# Editing an antibody against viral protein 242L

The target was putative GIY-YIG domain-containing protein 242L from Invertebrate iridescent virus 6.

Target sequence: MEEKNGWNIYMVTMKNGNIYTGISNNVLKRFDTHCNGKGAKCLRGKGPLKLSWFSKANYSHGEAASLEYTIKKQTKKVKLQIIKLNVLDVKTFLNGKMK

Starting antibody Fv, with each chain numbered sequentially: VH: EVQLVESGGGLVQPGGSLRLSCAASGFTFSDYIMNWVRQAPGKGLEWVGEIFPLDLLLTTHYAESVKGRFTISRDDSKNSLYLQMNSLKTEDTAVYYCARLDYDYLDDGGTAYFFDPWGQGTTVTVSS VL: DIVMTQTPLSLSVTPGQPASISCKSSQSLDEGDGLSFLNWVLQKPGQSPQRLIYEVSILASGVPDRFSGSGSGTDFTLKISRVEAEDVGVYYCMQLLELSTFGQGTKLEIK

Structure prediction before any mutation:
Amino acid sequence: MEEKNGWNIYMVTMKNGNIYTGISNNVLKRFDTHCNGKGAKCLRGKGPLKLSWFSKANYSHGEAASLEYTIKKQTKKVKLQIIKLNVLDVKTFLNGKMK
Amino acid sequence: EVQLVESGGGLVQPGGSLRLSCAASGFTFSDYIMNWVRQAPGKGLEWVGEIFPLDLLLTTHYAESVKGRFTISRDDSKNSLYLQMNSLKTEDTAVYYCARLDYDYLDDGGTAYFFDPWGQGTTVTVSS
Amino acid sequence: DIVMTQTPLSLSVTPGQPASISCKSSQSLDEGDGLSFLNWVLQKPGQSPQRLIYEVSILASGVPDRFSGSGSGTDFTLKISRVEAEDVGVYYCMQLLELSTFGQGTKLEIK
């Protein structure tokens, strides 16, 4: 079930230190699109951008969307922990945080 | 066909309890955040609460008006969402809908979220 | 909680005429990730709510192009360029930025 997918969650850090959370089935291409000003509206003109983290675990598209929604509701502190700890699988991290 | 079907509504006294069910079909239920929304007679929509996928965590959030009295749960093996309502008040009288939080992955890389589908609703009447 | 305020609460329109519904939020719905978490939901008479417009301006599948959505920050608008009989119902704006909240609803009737 969990292996049917190629979606990852990623974080981009803007010049001002704000963190953008996204999902993609090709993170490196998606990040390049952001850097070329063709991606997310909120990232345009906010460079230099840094791809600060992306999940090593893969998810289905629906699962990735639910996780993105969940992570977007987390504090900046939690997002920085995901980056600092190089979290492999956000499901494991979020479940551990909430236990 | 993606469907949500609520059941379990009825007449109950103030202070009583009732459990609502929402049966899901046509999608991978375990992947999705699920919601309860209610509508009092002649009134607008009021969000009641949400429950996240179980493999993330049993994470639930509630509107202040129901916090401490209502509990949302899910059983992914039965594709079912539940609302346990305790300490019911007359102001809890409403049609209760379940709704899936669905998404659209946009060309700019953002993800848009919306409720789709909604169930047909089940009616709860709390009267003294 | 984010308070969503709709105006007008009721609207009576001659068929073929335009309609406009305003929705104001108590705080910005523009998240730093470039999305505005503003949706419109329609409840036709005797029916369950259904999605209408999401991400401010994206029409749900099957919604005719006489509907449009616009706005940003705290101010959002739904427009119908030419009202038809099938458009009757109650229109709600809603936000998904925090714990979801709905506007009070705007009842659209045919005059």

All structures and binding outcomes here were computed, and none was checked by experiment.

1. The first design swapped VH Asp108 to Ser in CDR-H3. The aspartate had rested against target Ala40 and made backbone hydrogen bonds with it and target Arg30. With this swap, predicted affinity fell sharply. No reliable bound structure emerged, so the cause was unclear, though the aspartate may have helped shape the loop. The starting design was kept.

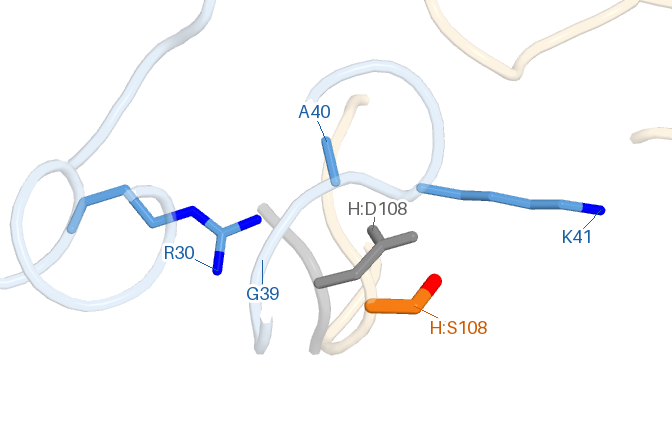
VH Asp108 to Ser, with the old side chain in gray, the new one in orange, and target Arg30, Gly39, Ala40 and Lys41 in blue. Only one of the repeated predictions is pictured each time, with dashes for its possible hydrogen bonds; the text goes by what most predictions agree on, which may be fewer bonds.

2. Two swaps came together in CDR-L1: VL Glu31 to Asn and VL Leu35 to Glu. The old glutamate had formed a salt bridge with target Lys72, while the leucine had no steady partner. Taken as a pair, the swaps appeared to favor binding in the prediction. VL Glu35 took over the salt bridge and lay against target Tyr20 and Cys42, while VL Asn31 hydrogen-bonded to the lysine's backbone. Holding that lysine by both charge and backbone may have helped, though neither swap was tried alone. This became the best design so far.

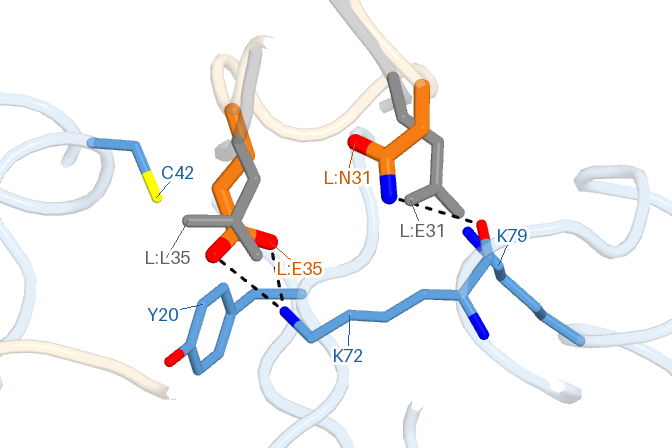
VL Glu31 to Asn and VL Leu35 to Glu near target Tyr20, Cys42, Lys72 and Lys79, with the old binder overlaid on the new pose.

3. Next came VL Gly32 to Glu, where the glycine had made a backbone hydrogen bond to target Asn18. This swap was expected to weaken the complex. The glutamate kept that bond, touched target Lys76 and formed a salt bridge with target Lys79. Elsewhere, however, VH Tyr105 lost contacts with target Trp7, Ile23 and Arg30 while gaining bonds to target His61. That shift may have outweighed the local gains, and the swap was set aside.

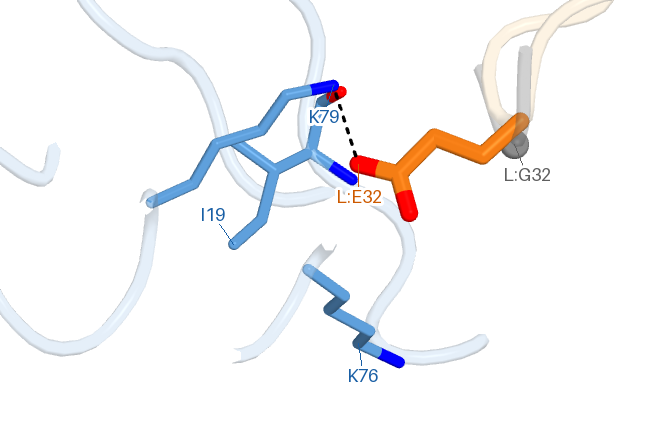
VL Gly32 to Glu, with target Ile19, Lys76 and Lys79.

4. VL Glu35 to Lys reversed the charge of the residue that paired with target Lys72 and touched target Tyr20 and Cys42. The bottom line was far poorer predicted binding. The complex could not be modelled with confidence, plausibly because an attraction had become a repulsion between two lysines. The glutamate stayed.

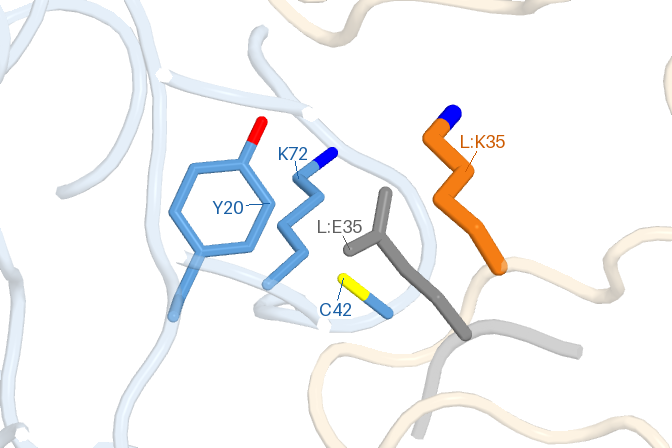
VL Glu35 to Lys, with target Tyr20, Cys42 and Lys72.

5. In CDR-L3, VL Glu98 to Met replaced a residue that only grazed target Lys73. If the binder took this swap, the prediction ran, its complex would form far less readily. Methionine grazed the same lysine, so the local contacts did not explain the drop. Losing a negative charge near the lysine may have mattered, as may shifts elsewhere, including VH Tyr103 parting from target His61 and VH Tyr105 from target Trp7. The swap was dropped.

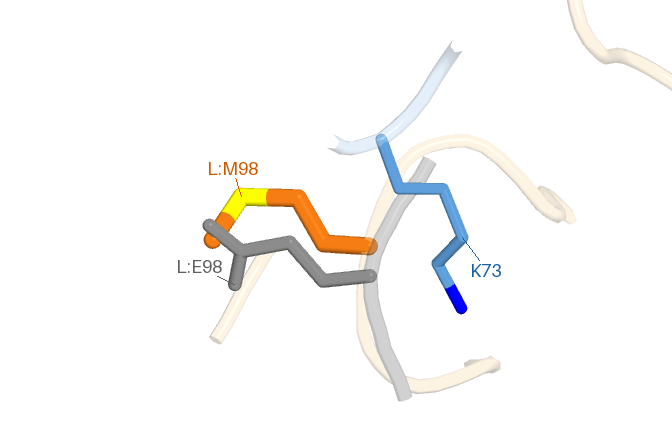
VL Glu98 to Met, with target Lys73.

6. This design combined VH Leu56 to Ser with VH Tyr105 to Arg. The leucine had leaned on target Leu67, and the tyrosine on target Trp7, Ile23, Arg30 and His61. The computed call was that binding went down. Serine merely brushed target Lys91, while arginine held on to target Ile23 and His61 but lost the other two partners. Both swaps removed hydrophobic surface, so either could have been responsible, and neither was kept.

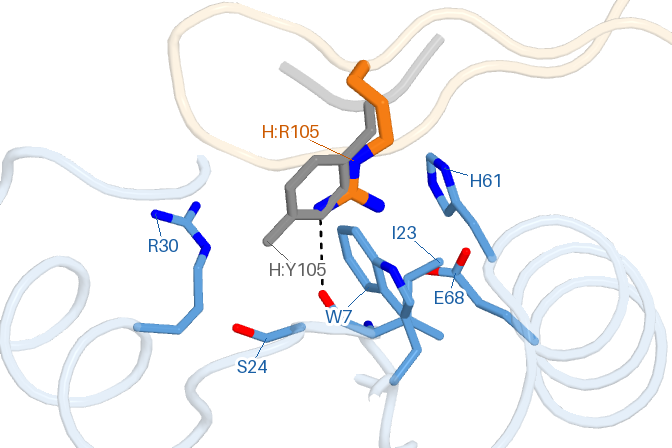
VH Tyr105 to Arg, with target Trp7, Ile23, Arg30 and His61 among the residues drawn.

7. VH Thr111 to Lys altered a CDR-H3 residue that sat against target Glu68 and hydrogen-bonded to it. Through this change, the binder's predicted affinity fell steeply. A lysine near a glutamate might look attractive, but no trustworthy pose was found. Perhaps the long side chain could not fit where the compact threonine had. Threonine remained.

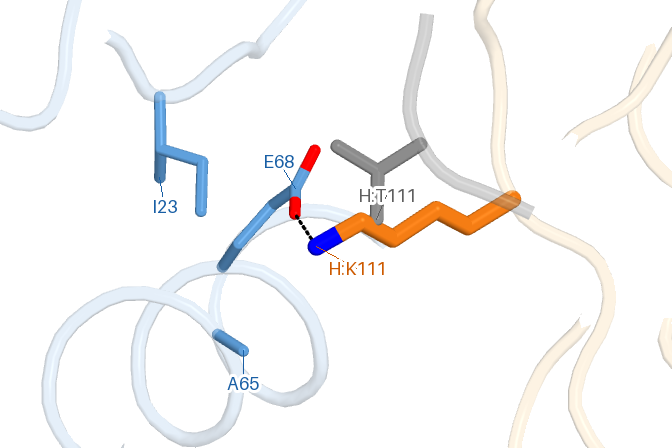
VH Thr111 to Lys, with target Ile23, Ala65 and Glu68.

8. VH Pro53 to Asn was paired with VH Thr111 to Phe. The proline had scarcely reached target Ser66, and the threonine had bonded to target Glu68. Taken together, the swaps appeared to disfavor modelled binding. Asparagine gained a hydrogen bond to target Ser66, while phenylalanine met target Ile23 but gave up the glutamate. This fitted a preference for a small polar residue at VH position 111, although the two effects could not be separated. Both swaps were discarded.

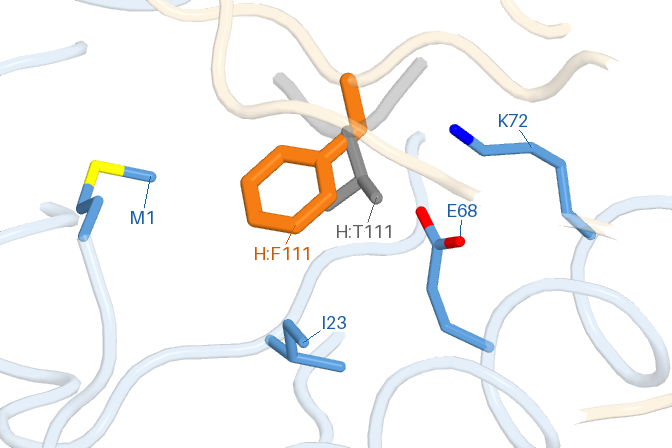
VH Thr111 to Phe, with target Met1, Ile23, Glu68 and Lys72.

9. VL Leu96 to Arg changed a CDR-L3 residue in faint contact with target Tyr69 and Lys73. The swap was expected to weaken the complex severely. No dependable pose was available to inspect, but a bulky positive side chain near that lysine could have brought both crowding and repulsion. Leucine was retained.

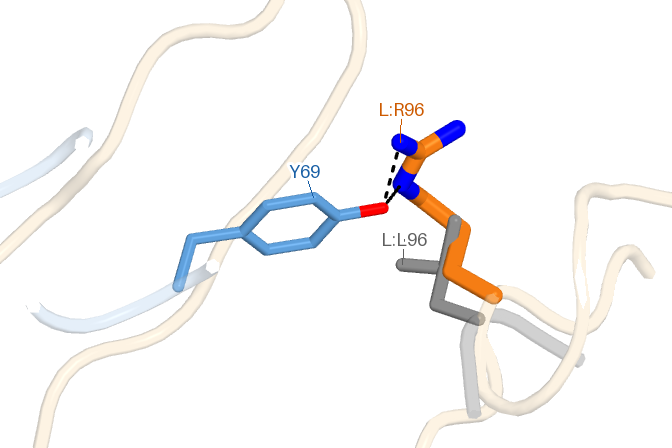
VL Leu96 to Arg, with target Tyr69.

10. VL Gly32 to Ser returned to the glycine with the backbone hydrogen bond to target Asn18. The upshot was that predicted binding was about the same. Serine bonded to target Lys79 instead, so one polar contact may simply have stood in for another. The best design so far kept its glycine.

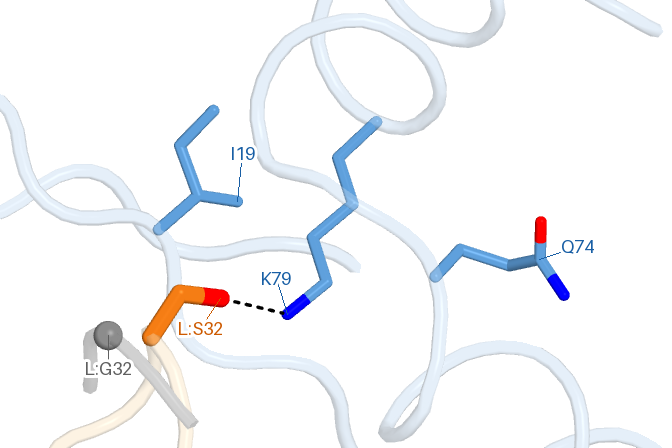
VL Gly32 to Ser, with target Ile19, Gln74 and Lys79.

11. VL Glu35 to Asp shortened the side chain that reached target Tyr20, Cys42 and Lys72. With this swap, the complex was predicted to form less readily. Aspartate preserved the salt bridge but no longer touched the tyrosine or cysteine, and VH Asp55 lost its own salt bridge to target Lys91. Reach apparently mattered here as well as charge, and the glutamate stayed.

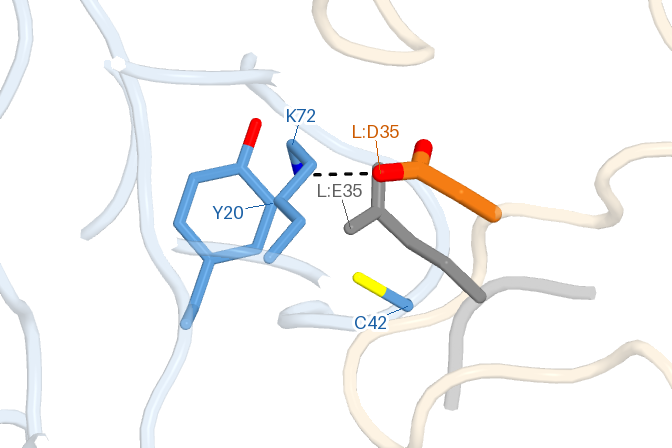
VL Glu35 to Asp, with target Tyr20, Cys42 and Lys72.

12. VH Gly110 to Ser added a small side chain where CDR-H3 skimmed target Tyr20, Arg30 and Ala40. Here the call was that predicted binding went up. Serine itself made little contact, but nearby VH Asp108 settled against target Gly39 and Ala40 and regained its backbone bond with the latter, while the loop lost contacts with target Arg30. The benefit was probably indirect, since serine is less flexible than glycine and may have favored a better-fitting loop. This became the best design so far.

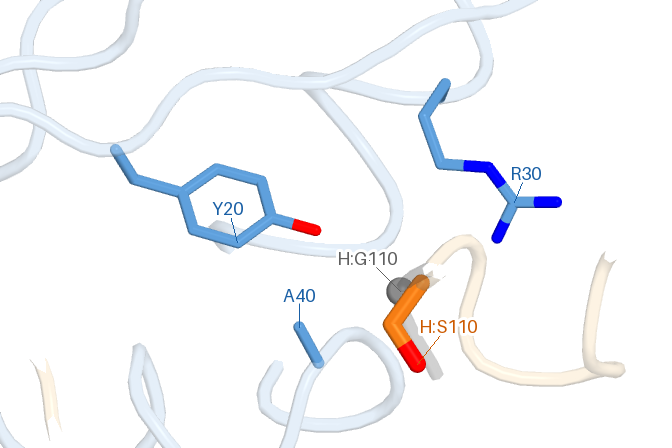
VH Gly110 to Ser, with target Tyr20, Arg30 and Ala40.

13. In CDR-H1, VH Ile33 to Leu moved the branch point of a side chain resting on target Tyr69. With that modification, computed affinity fell. Leucine still met the tyrosine, but hydrogen bonds from VH Asp31 to target Ser66 and from VH Tyr103 to target Gly62 disappeared. The different shape may have nudged its neighbors out of place. Isoleucine was kept.

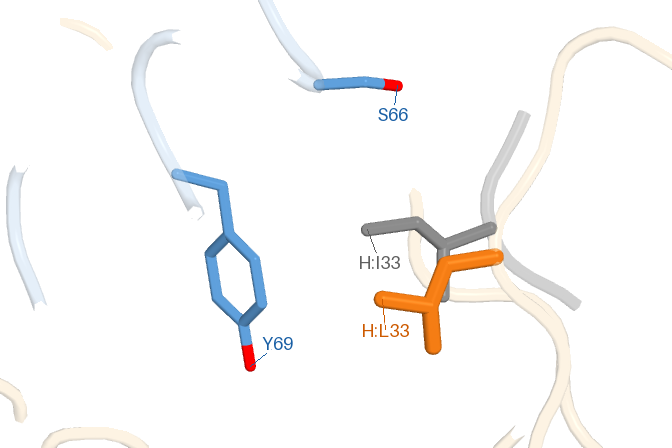
VH Ile33 to Leu, with target Ser66 and Tyr69.

14. VL Gly32 to Glu came up again, now on the design carrying VH Ser110. The glycine still had its backbone bond to target Asn18. Taken on its own, the swap appeared to favor predicted binding slightly. Glutamate again kept that bond and reached target Lys76 and Lys79, but it also nestled against target Asn18 and Ile19 and hydrogen-bonded to the latter's backbone. VL Glu35 lost touch with target Cys42, while VH Tyr105 held its contacts this time. The serine may have steadied CDR-H3 enough for the local gains to count. This became the best design so far.

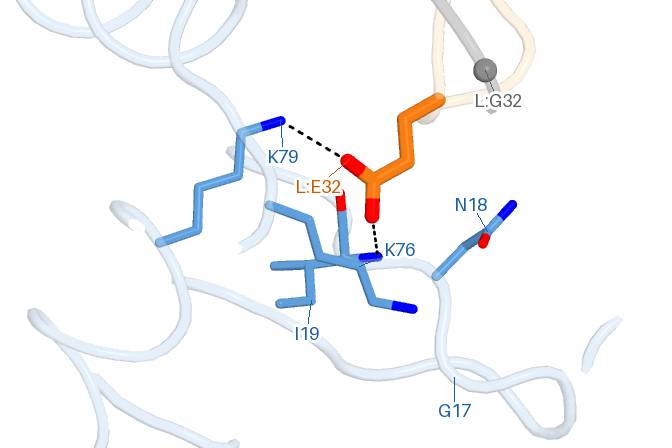
VL Gly32 to Glu, with target Gly17, Asn18, Ile19, Lys76 and Lys79.

15. VH Asp55 to Gly changed a CDR-H2 residue that had a salt bridge with target Lys91 and a backbone bond to target Asn95. The swap was expected to leave the complex about as strong. Glycine hardly reached the lysine, but VH Leu56 picked up target Glu63 and VH Leu57 met target Thr70 and Leu94. This repacking may have offset the lost bridge. The swap was not carried forward.

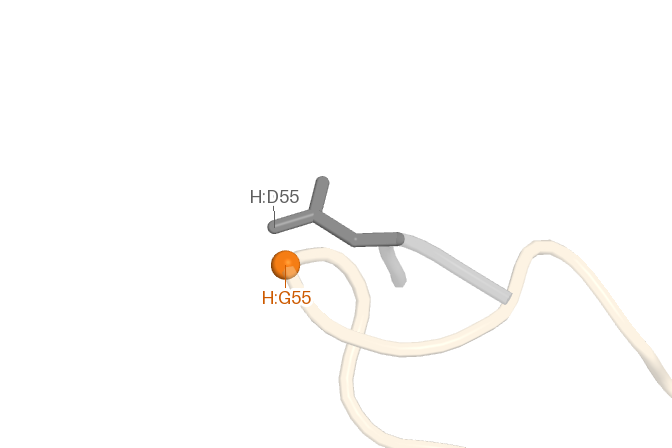
VH Asp55 to Gly, with the old binder overlaid on the new pose and no target residue near enough to draw.

The best design overall was design 14, which carried VH Gly110 to Ser, VL Glu31 to Asn, VL Gly32 to Glu and VL Leu35 to Glu. Its interface was modelled with confidence, and its predicted binding was far better than that of the starting design.

Final sequence: VH: EVQLVESGGGLVQPGGSLRLSCAASGFTFSDYIMNWVRQAPGKGLEWVGEIFPLDLLLTTHYAESVKGRFTISRDDSKNSLYLQMNSLKTEDTAVYYCARLDYDYLDDGSTAYFFDPWGQGTTVTVSS VL: DIVMTQTPLSLSVTPGQPASISCKSSQSLDNEDGESFLNWVLQKPGQSPQRLIYEVSILASGVPDRFSGSGSGTDFTLKISRVEAEDVGVYYCMQLLELSTFGQGTKLEIK

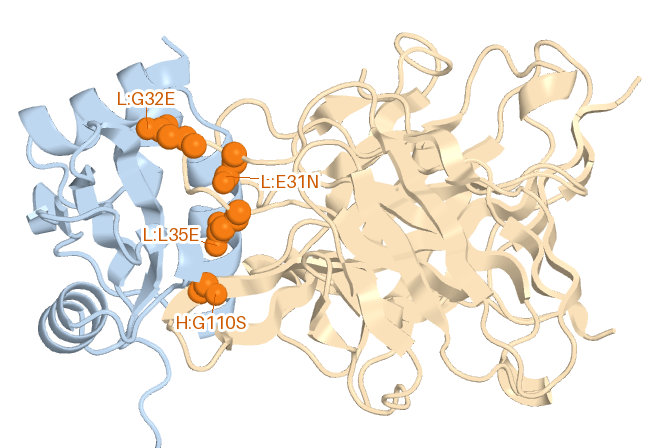
The final complex, with the target in pale blue, the binder in pale orange and the changed side chains as orange spheres.

So what did this target want from a binder? The predictions favored an acidic CDR-L1 facing its lysines. VL Asp33 and VL Glu35 paired with target Lys72, and glutamate did better than aspartate at VL position 35. VL Glu32 added a bridge to target Lys79, but helped only slightly, and only alongside VH Ser110.

On VH, the predictions favored a close fit. The aromatic rings of VH Tyr103, Tyr105 and Tyr113 covered target Trp7, Ile23 and the helix face from His61 to Tyr69, while hydrophobic VH Ile33, Phe52, Leu56 and Leu101 lined the same helix. CDR-H3 fared best with aspartate at VH position 108, serine at 110 and a compact threonine at 111 to bond with target Glu68. The salt bridge from VH Asp55 appeared dispensable.

The predictions argued most consistently against new positive charges, particularly at VL positions 35 and 96 and VH position 111. They also disfavored methionine in place of VL Glu98, despite its sparse contacts, and even leucine in place of VH Ile33.